Scientist: The target is a toxin from Novosphingobium, or possibly one domain of it: MRVLEFSRAAVADLARIWRYSSANWGAQQADCYARELRYACRQLADGRKIGRMTIAQDGMFKLRSGAHMIYYRMTTKQVTVIRVLHAKQDVDRHL

The starting nanobody, numbered sequentially along its chain, is: QVQLQESGGGLVQPGGSLRLSCAASGTDDSLLYAGWYRQAPGKERELVASILLLPLTEYAESVEGRFTISRDNVKNTLYLQMNSLKPEDTAMYYCRDRVSKSWGQGTQVTVSS

In silico complex, binder last:
């Protein structure tokens, strides 16, 4: 089981997602969606899910969760979530 | 730079309760991704409870259901409510801002008859 960490940018991404979701669906739905995203991250750390390697940067992986793509790096001891971006803005396709 | 000051530790009987506080000074967005850690004598420091924004909390299995982490956005203060305390909870407790990786000085919790 790997330790799960979030970068400064990923924390900011999640805050923006929550605020957007709250404005469109209300706070309860925003909380539910945020928990689903974090659960997906936990599954990556626990080895229950594995994302695909990205082309944009060496050692970066991505996993889709809902409408968003979770970008992360992985070592034997740790998963670090780097970004959480909307899936239609897949950064691989813009680099 | 984030500076963190813990308080609320002390001596308590088994089954008792304590509330730890961690006041942050620095930027307005301190403690958005934060946690409480503890270290017992001869052991490694371990994560006890973590908060990511307000709704996303996680707990070590040994404390789940007994401890509650929360954050006051206005006071920029992180809390750990500790209920049903056991002797095994005896440790130095530290607050950490996990974004800046800053640590507080720690506050001692002792659970003893």
């Amino acid at each position: 089981m790997r330790v799960l960490e979030f970068s400064r940018a990923a924390v900011a991404d999640l805050a923006r997602i929550w605020r957007y979701s709250s404005a469109n669906w209300g706070a309860q739905q925003a909380d539910c969606y945020a928990r689903e995203l974090r659960y997906a991250c936990r599954q990556l750390a626990d080895g229950r899910k594995i994302g695909r390697m990205t082309i944009a940067q060496d050692g970066m992986f991505k996993l889709r969760s809902g409408a968003h793509m979770i970008y992360y790096r992985m070592t034997t001891k740790q998963v670090t979530v780097i970004r959480v971006l909307h899936a239609k803005q897949d950064v691989d396709r813009h680099l | 730079q984030v500076q963190l000051q813990e308080s609320g530790g002390g001596l308590v009987q088994p089954g008792g309760s304590l509330r730890l506080s961690c006041a942050a000074s620095g930027t307005d967005d301190s403690l958005l991704y934060a946690g409480w850690y503890r270290q017992a004598p001869g052991k490694e420091r371990e994560l006890v409870a973590s908060i990511l924004l307000l709704p996303l909390t996680e707990y070590a299995e040994s404390v789940e259901g007994r401890f509650t982490i929360s954050r006051d956005n206005v006071k920029n203060t992180l809390y750990l409510q500790m209920n049903s305390l056991k002797p095994e909870d005896t440790a130095m407790y530290y607050c950490r801002d996990r974004v800046s990786k800053s640590w507080g000085q720690g506050t001692q919790v002792t659970v003893s008859s």

Colleague: Every structure and binding effect we discuss is computed, not measured.

Scientist: The first trial gives the binder glutamine in place of Thr57 in CDR2 and leucine in place of Val99 in CDR3. Thr57 grazes the target's Arg38, and Val99 rests against its Arg8. Do these changes weaken binding?

Colleague: No, they are predicted to strengthen it, and both enter the parent sequence, the best design so far. Gln57 makes no lasting contact, while Leu99 reaches the target's Val11 as well as Arg8. The longer side chain may bury more nonpolar surface, but neither change is tested alone.

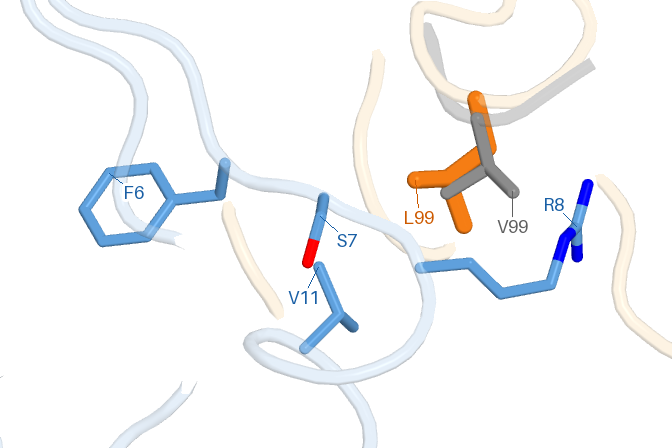
Leucine in place of Val99 near the target's Arg8 and Val11, with the old side chain gray, the new one orange and target residues blue. Only one of the repeated predictions is pictured each time, with dashes for its possible hydrogen bonds; the discussion ignores those that don't recur across predictions.

Scientist: The binder's Pro55, in CDR2, lies against the target's Asp31. Does asparagine in its place make the binder stick better?

Colleague: No, predicted binding stays roughly where it was, so proline remains. Asn55 hydrogen-bonds to Asp31, and the binder's Asp29 gains a salt bridge with the target's Arg8. These polar contacts may simply offset the loss of proline's packing and rigidity.

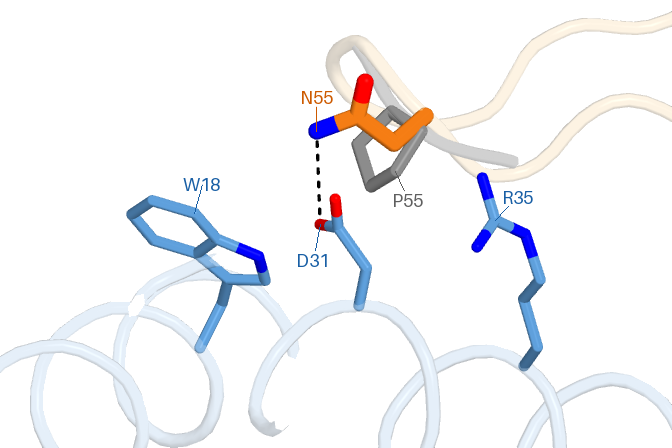
Asparagine in place of Pro55, with the target's Trp18, Asp31 and Arg35.

Scientist: Next door, the binder's Leu54 has no persistent contact with the target. Say what glycine in its place does to the interaction.

Colleague: It tightens the modelled interaction, and Gly54 joins Gln57 and Leu99 in the parent sequence. Glycine makes no steady contact either, so contacts don't explain the gain. It may let CDR2 turn in a way that seats its neighbors better.

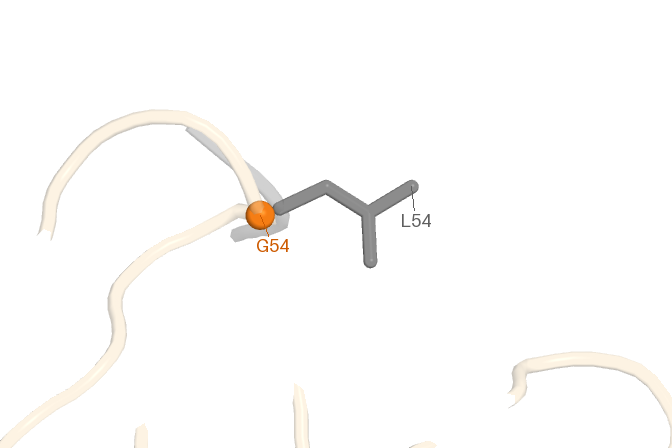
Glycine in place of Leu54, with no target residue near enough to be drawn.

Scientist: Leu56, also in the binder's CDR2, nestles against Ala34, Arg35 and Arg38 on a target helix. Does phenylalanine in its place weaken binding?

Colleague: Yes, predicted binding falls sharply. Phe56 keeps Ala34 and Arg38 and reaches the target's Leu14 and Leu37, but leaves Arg35. The binder's Pro55 picks up Ala34 but loses the backbone hydrogen bond it makes to Arg35 in the parent sequence. The ring probably shifts the loop to make room for itself.

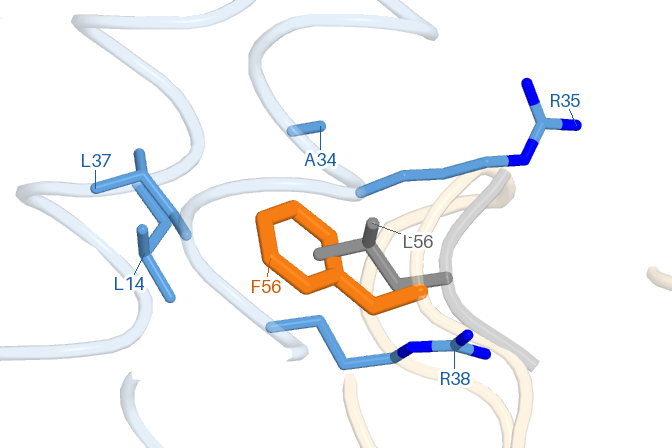
Phenylalanine in place of Leu56, with the target's Leu14, Ala34, Arg35, Leu37 and Arg38.

Scientist: The binder's Pro55, then, both touches the target's Asp31 and bonds to its Arg35. Does glycine in place of Pro55 improve the grip?

Colleague: No, it makes predicted binding much worse. Gly55 holds no stable contact with the target. Unlike asparagine, it has no side chain to offer Asp31, and two consecutive glycines may leave the loop too floppy.

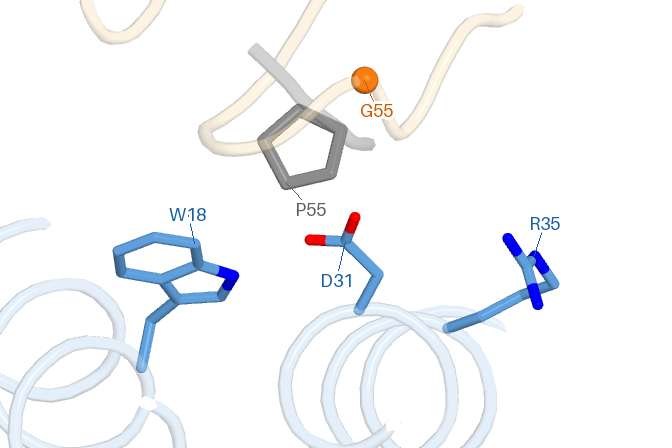
Glycine in place of Pro55, with the target's Trp18, Asp31 and Arg35.

Scientist: Now the binder takes methionine in place of Tyr33, in CDR1, and glutamate in place of Leu99. Tyr33 hydrogen-bonds to the target's Glu5 and the backbone of Phe6, and leans on Phe6 and Val11. Leu99 covers the target's Arg8 and Val11. What happens to the interaction?

Colleague: It is predicted to loosen greatly, with no reliable binding arrangement to inspect. Methionine lacks tyrosine's ring and hydroxyl, and glutamate could put a charge beside nonpolar Val11. Either might be responsible.

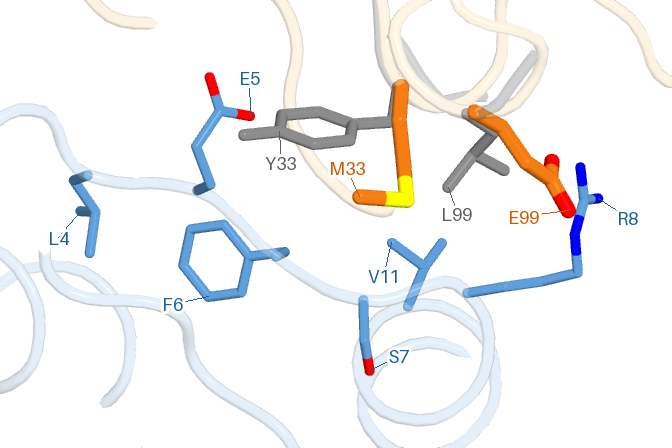
Methionine in place of Tyr33 and glutamate in place of Leu99, laid onto the parent sequence's pose near the target's Glu5, Phe6, Arg8 and Val11.

Scientist: Another trial pairs aspartate in place of the binder's Tyr33 with valine in place of its Leu53, a CDR2 residue resting on the target's Leu14 and Ala15. Is binding weakened?

Colleague: Yes, severely, according to the prediction. Asp33 only brushes Phe6 and Val11, while Val53 keeps leucine's partners and adds Val11. The binder's Leu32 and Pro55 gain contacts with the target's Val11 and Trp18, but Pro55 loses its bond to Arg35, and the binder's Arg98 lets go of the target's Leu4 and Glu5. I suspect the short acid, poorly suited to a nonpolar patch beside Glu5, though valine may contribute.

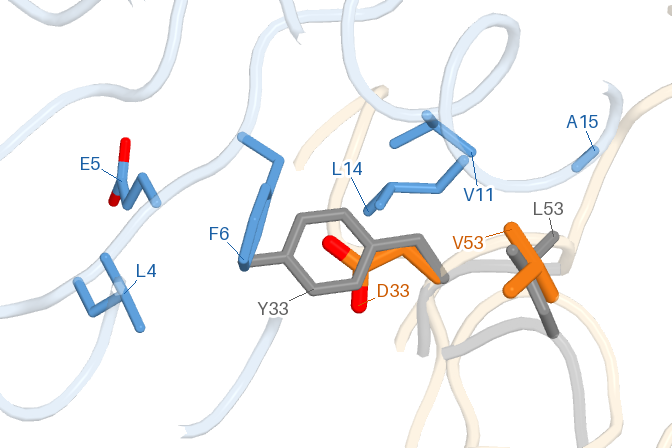
Aspartate in place of Tyr33 and valine in place of Leu53, with the target's Glu5, Phe6, Val11, Leu14 and Ala15.

Scientist: Back at the binder's Leu56, against the target's Ala34, Arg35 and Arg38, does tryptophan in its place help the binder stick?

Colleague: No, computed binding is far worse. Trp56 touches the target's Phe6, Leu14, Leu37 and Arg38 but gives up Ala34 and Arg35, and the binder's Pro55 loses both Asp31 and Arg35. As with phenylalanine, reaching new hydrophobic partners seems to pull the loop out of position.

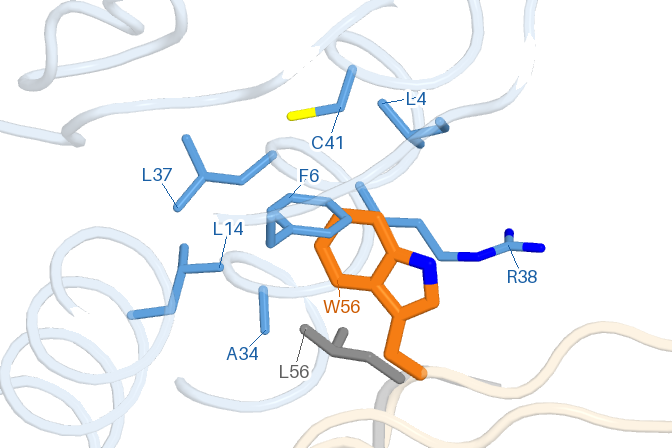
Tryptophan in place of Leu56, with the target's Phe6, Leu14, Ala34, Leu37 and Arg38.

Scientist: Say what valine in place of that same Leu56 does to the interaction.

Colleague: It loosens the predicted interaction considerably. Val56 still meets the target's Ala34 and Arg38 but misses Arg35, and a new contact between the binder's Leu52 and the target's Leu14 doesn't compensate. With larger and smaller side chains both faring badly, the site appears to select for leucine's shape.

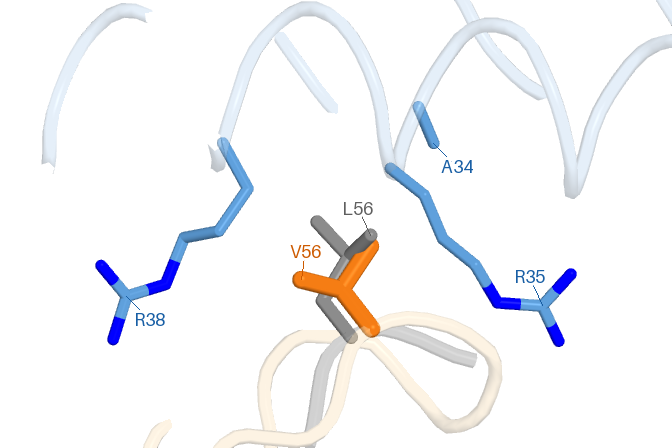
Valine in place of Leu56, with the target's Ala34, Arg35 and Arg38.

Scientist: In CDR3, the binder takes serine in place of Arg98 and phenylalanine in place of Leu99. Arg98 forms a salt bridge with the target's Glu5 and a hydrogen bond to its Leu4 backbone, while Leu99 sits on Arg8 and Val11. Does this pair weaken binding?

Colleague: Yes, predicted binding drops, though less steeply. Phe99 keeps leucine's partners, but Ser98 hardly reaches Glu5, and the binder's Pro55 leaves Asp31. Elsewhere, the binder's Asp29, Ser50 and Leu53 gain contacts with the target's Arg8, Arg38 and Val11, respectively. Losing arginine's charge and reach is the likelier cause, although the two changes can't be separated.

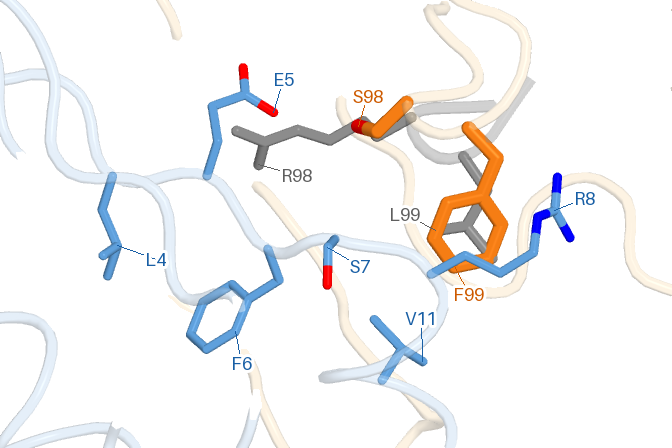
Serine in place of Arg98 and phenylalanine in place of Leu99, with the target's Leu4, Glu5, Arg8 and Val11.

Scientist: The binder's Glu58, in CDR2, lies along the target's Arg38 and forms salt bridges with both Arg38 and Arg42. Does valine in its place make for better binding?

Colleague: No, the prediction is much worse and yields no trustworthy pose. This change stands alone, so it points directly at Glu58. Valine is short and uncharged, and presumably leaves both arginines without their acidic partner.

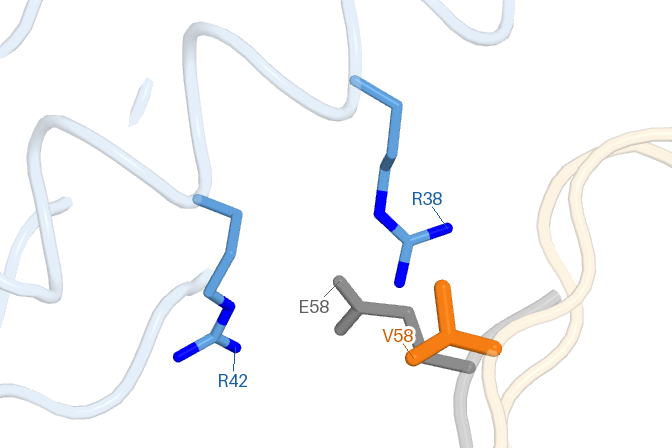
Valine in place of Glu58, with the target's Arg38 and Arg42.

Scientist: What does aspartate in place of the binder's Pro55, with its contacts to the target's Asp31 and Arg35, do to the interaction?

Colleague: It loosens it markedly in the model. Asp55 sits close to the like-charged Asp31. The binder's Leu52 and Leu53 pick up the target's Arg38 and Val11, but its Tyr33 loses the hydrogen bond to Glu5. Similarly sized, neutral asparagine is tolerated, albeit in the earlier parent sequence, so charge repulsion is the probable cause.

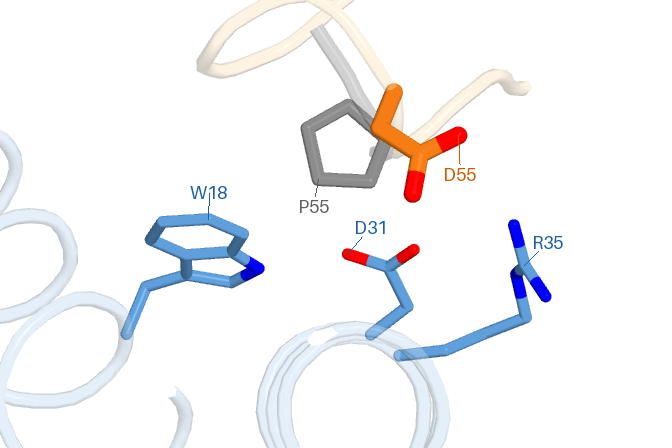
Aspartate in place of Pro55, with the target's Trp18, Asp31 and Arg35.

Scientist: Take methionine in place of the binder's Tyr33 together with aspartate in place of its Glu58. The old residues hold the target's Glu5, Phe6 and Val11, and its Arg38 and Arg42, respectively. Does binding weaken?

Colleague: Yes, it is predicted to weaken drastically, and no convincing complex emerges. Methionine cannot reproduce tyrosine's hydrogen bonds. Aspartate keeps the charge but is one carbon shorter, perhaps too short for both arginines. The share of each is unknown.

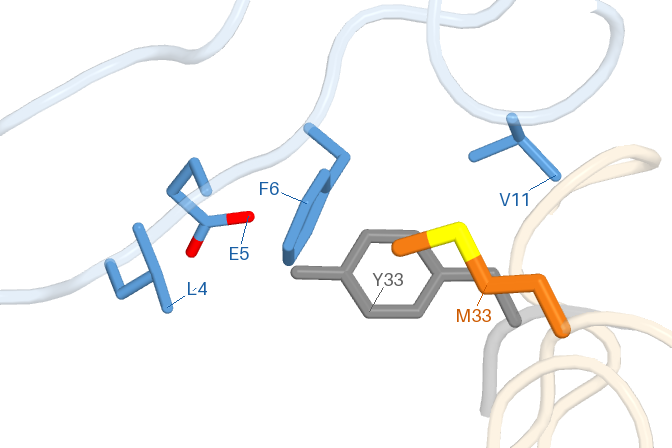
Methionine in place of Tyr33, with the target's Leu4, Glu5, Phe6 and Val11.

Scientist: The binder's Leu56 touches the target's Arg35 and Arg38 as well as Ala34. Does glutamate in its place make the binder hold on better?

Colleague: No, expected binding is much poorer. Glu56 does form a salt bridge with Arg38, and the binder's Leu53 gains the target's Val11. But Glu56 abandons Ala34 and Arg35, and the binder's Pro55 loses Asp31 and Arg35. An ion pair apparently cannot replace leucine's nonpolar fit along this helix.

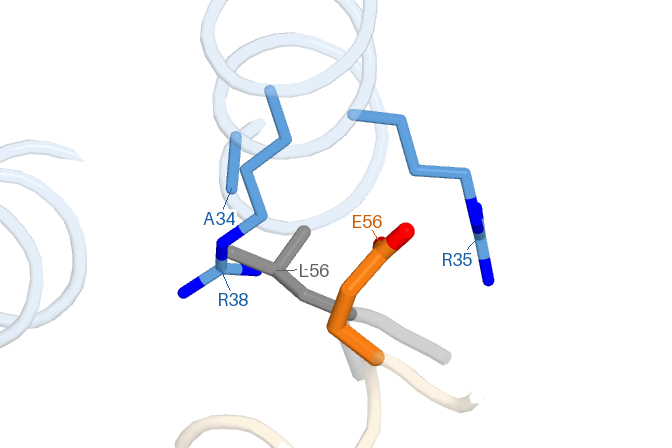
Glutamate in place of Leu56, with the target's Ala34, Arg35 and Arg38.

Scientist: Consider glutamate in place of Tyr33 with valine in place of Leu52, in the binder's CDR2. Both old residues press on the target's Phe6 and Val11, and tyrosine adds its hydrogen bonds. How does the interaction respond?

Colleague: It loosens greatly in the prediction, leaving the pose uncertain. Glutamate would bring a negative charge near the target's Glu5, and valine would shorten the reach toward Phe6 and Val11. Together they may uncover that hydrophobic patch.

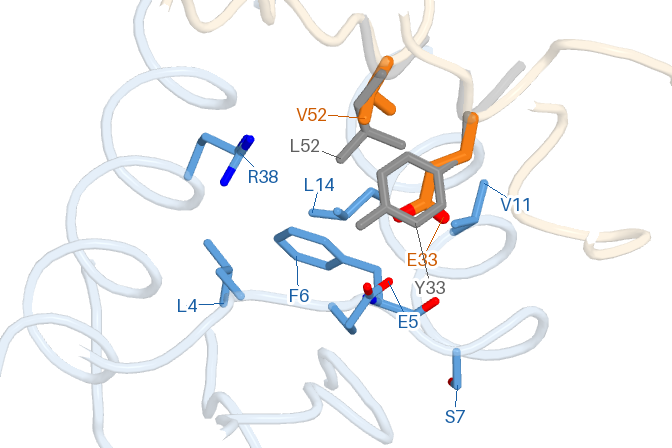
Glutamate in place of Tyr33 and valine in place of Leu52, laid onto the parent sequence's pose near the target's Glu5, Phe6 and Val11.

Scientist: Does asparagine in place of the binder's Tyr33, with aspartate in place of its Glu58, weaken binding? That again alters the contacts with the target's Glu5, Phe6 and Val11, and with its Arg38 and Arg42.

Colleague: Yes, predicted binding is far weaker, with no dependable pose. Asparagine can hydrogen-bond but lacks tyrosine's reach and broad ring, and aspartate may fall short of the arginines. Neither is tested alone, so both explanations remain tentative.

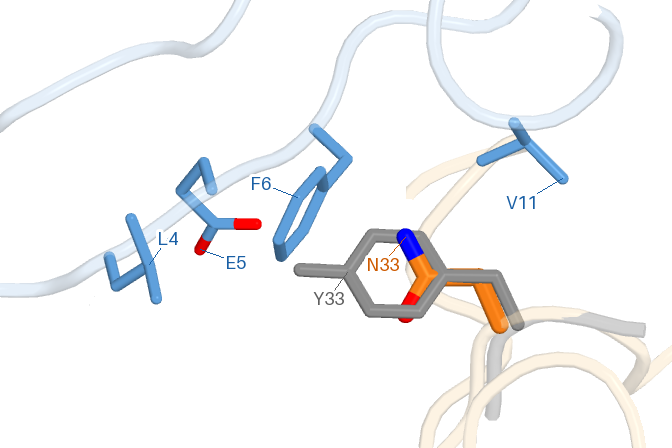
Asparagine in place of Tyr33, with the target's Leu4, Glu5, Phe6 and Val11.

Scientist: Which design comes out best overall?

Colleague: The one carrying Gly54, Gln57 and Leu99. It is predicted to bind far better than the start, with moderate confidence in its interface: QVQLQESGGGLVQPGGSLRLSCAASGTDDSLLYAGWYRQAPGKERELVASILLGPLQEYAESVEGRFTISRDNVKNTLYLQMNSLKPEDTAMYYCRDRLSKSWGQGTQVTVSS

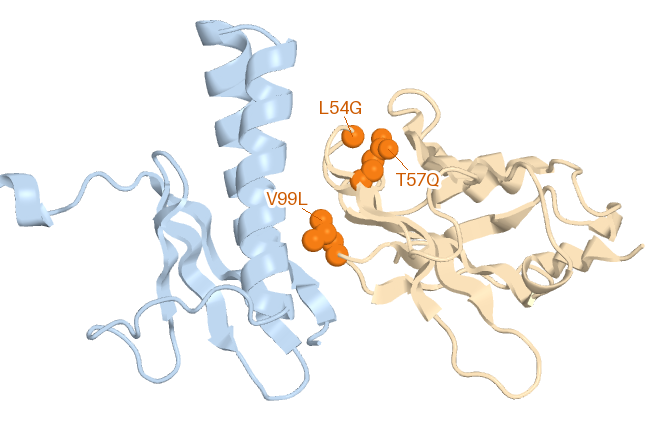
The final complex, with the target pale blue, the binder pale orange and the side chains that differ from the start as orange spheres.

Scientist: So what does this target want from a binder?

Colleague: The predictions favor nonpolar packing flanked by matched charges. The binder's Tyr33, Leu52, Leu53 and Leu99 cover the target's Phe6, Arg8, Val11, Leu14 and Ala15. Tyr33 and Arg98 bond to the target's strand around Glu5. Evidence for these positions comes only from paired changes, but every design lacking Tyr33 fares much worse.

The firmer lessons lie in the binder's CDR2. The predictions favor leucine at 56 against the target's Ala34, Arg35 and Arg38, glutamate at 58 for its Arg38 and Arg42, and glycine at 54. Position 55 suits proline, with asparagine comparable in the earlier parent sequence. They disfavor glycine or aspartate at 55, aromatic, shorter or acidic side chains at 56, and a small nonpolar residue at 58, even where a change brings new contacts.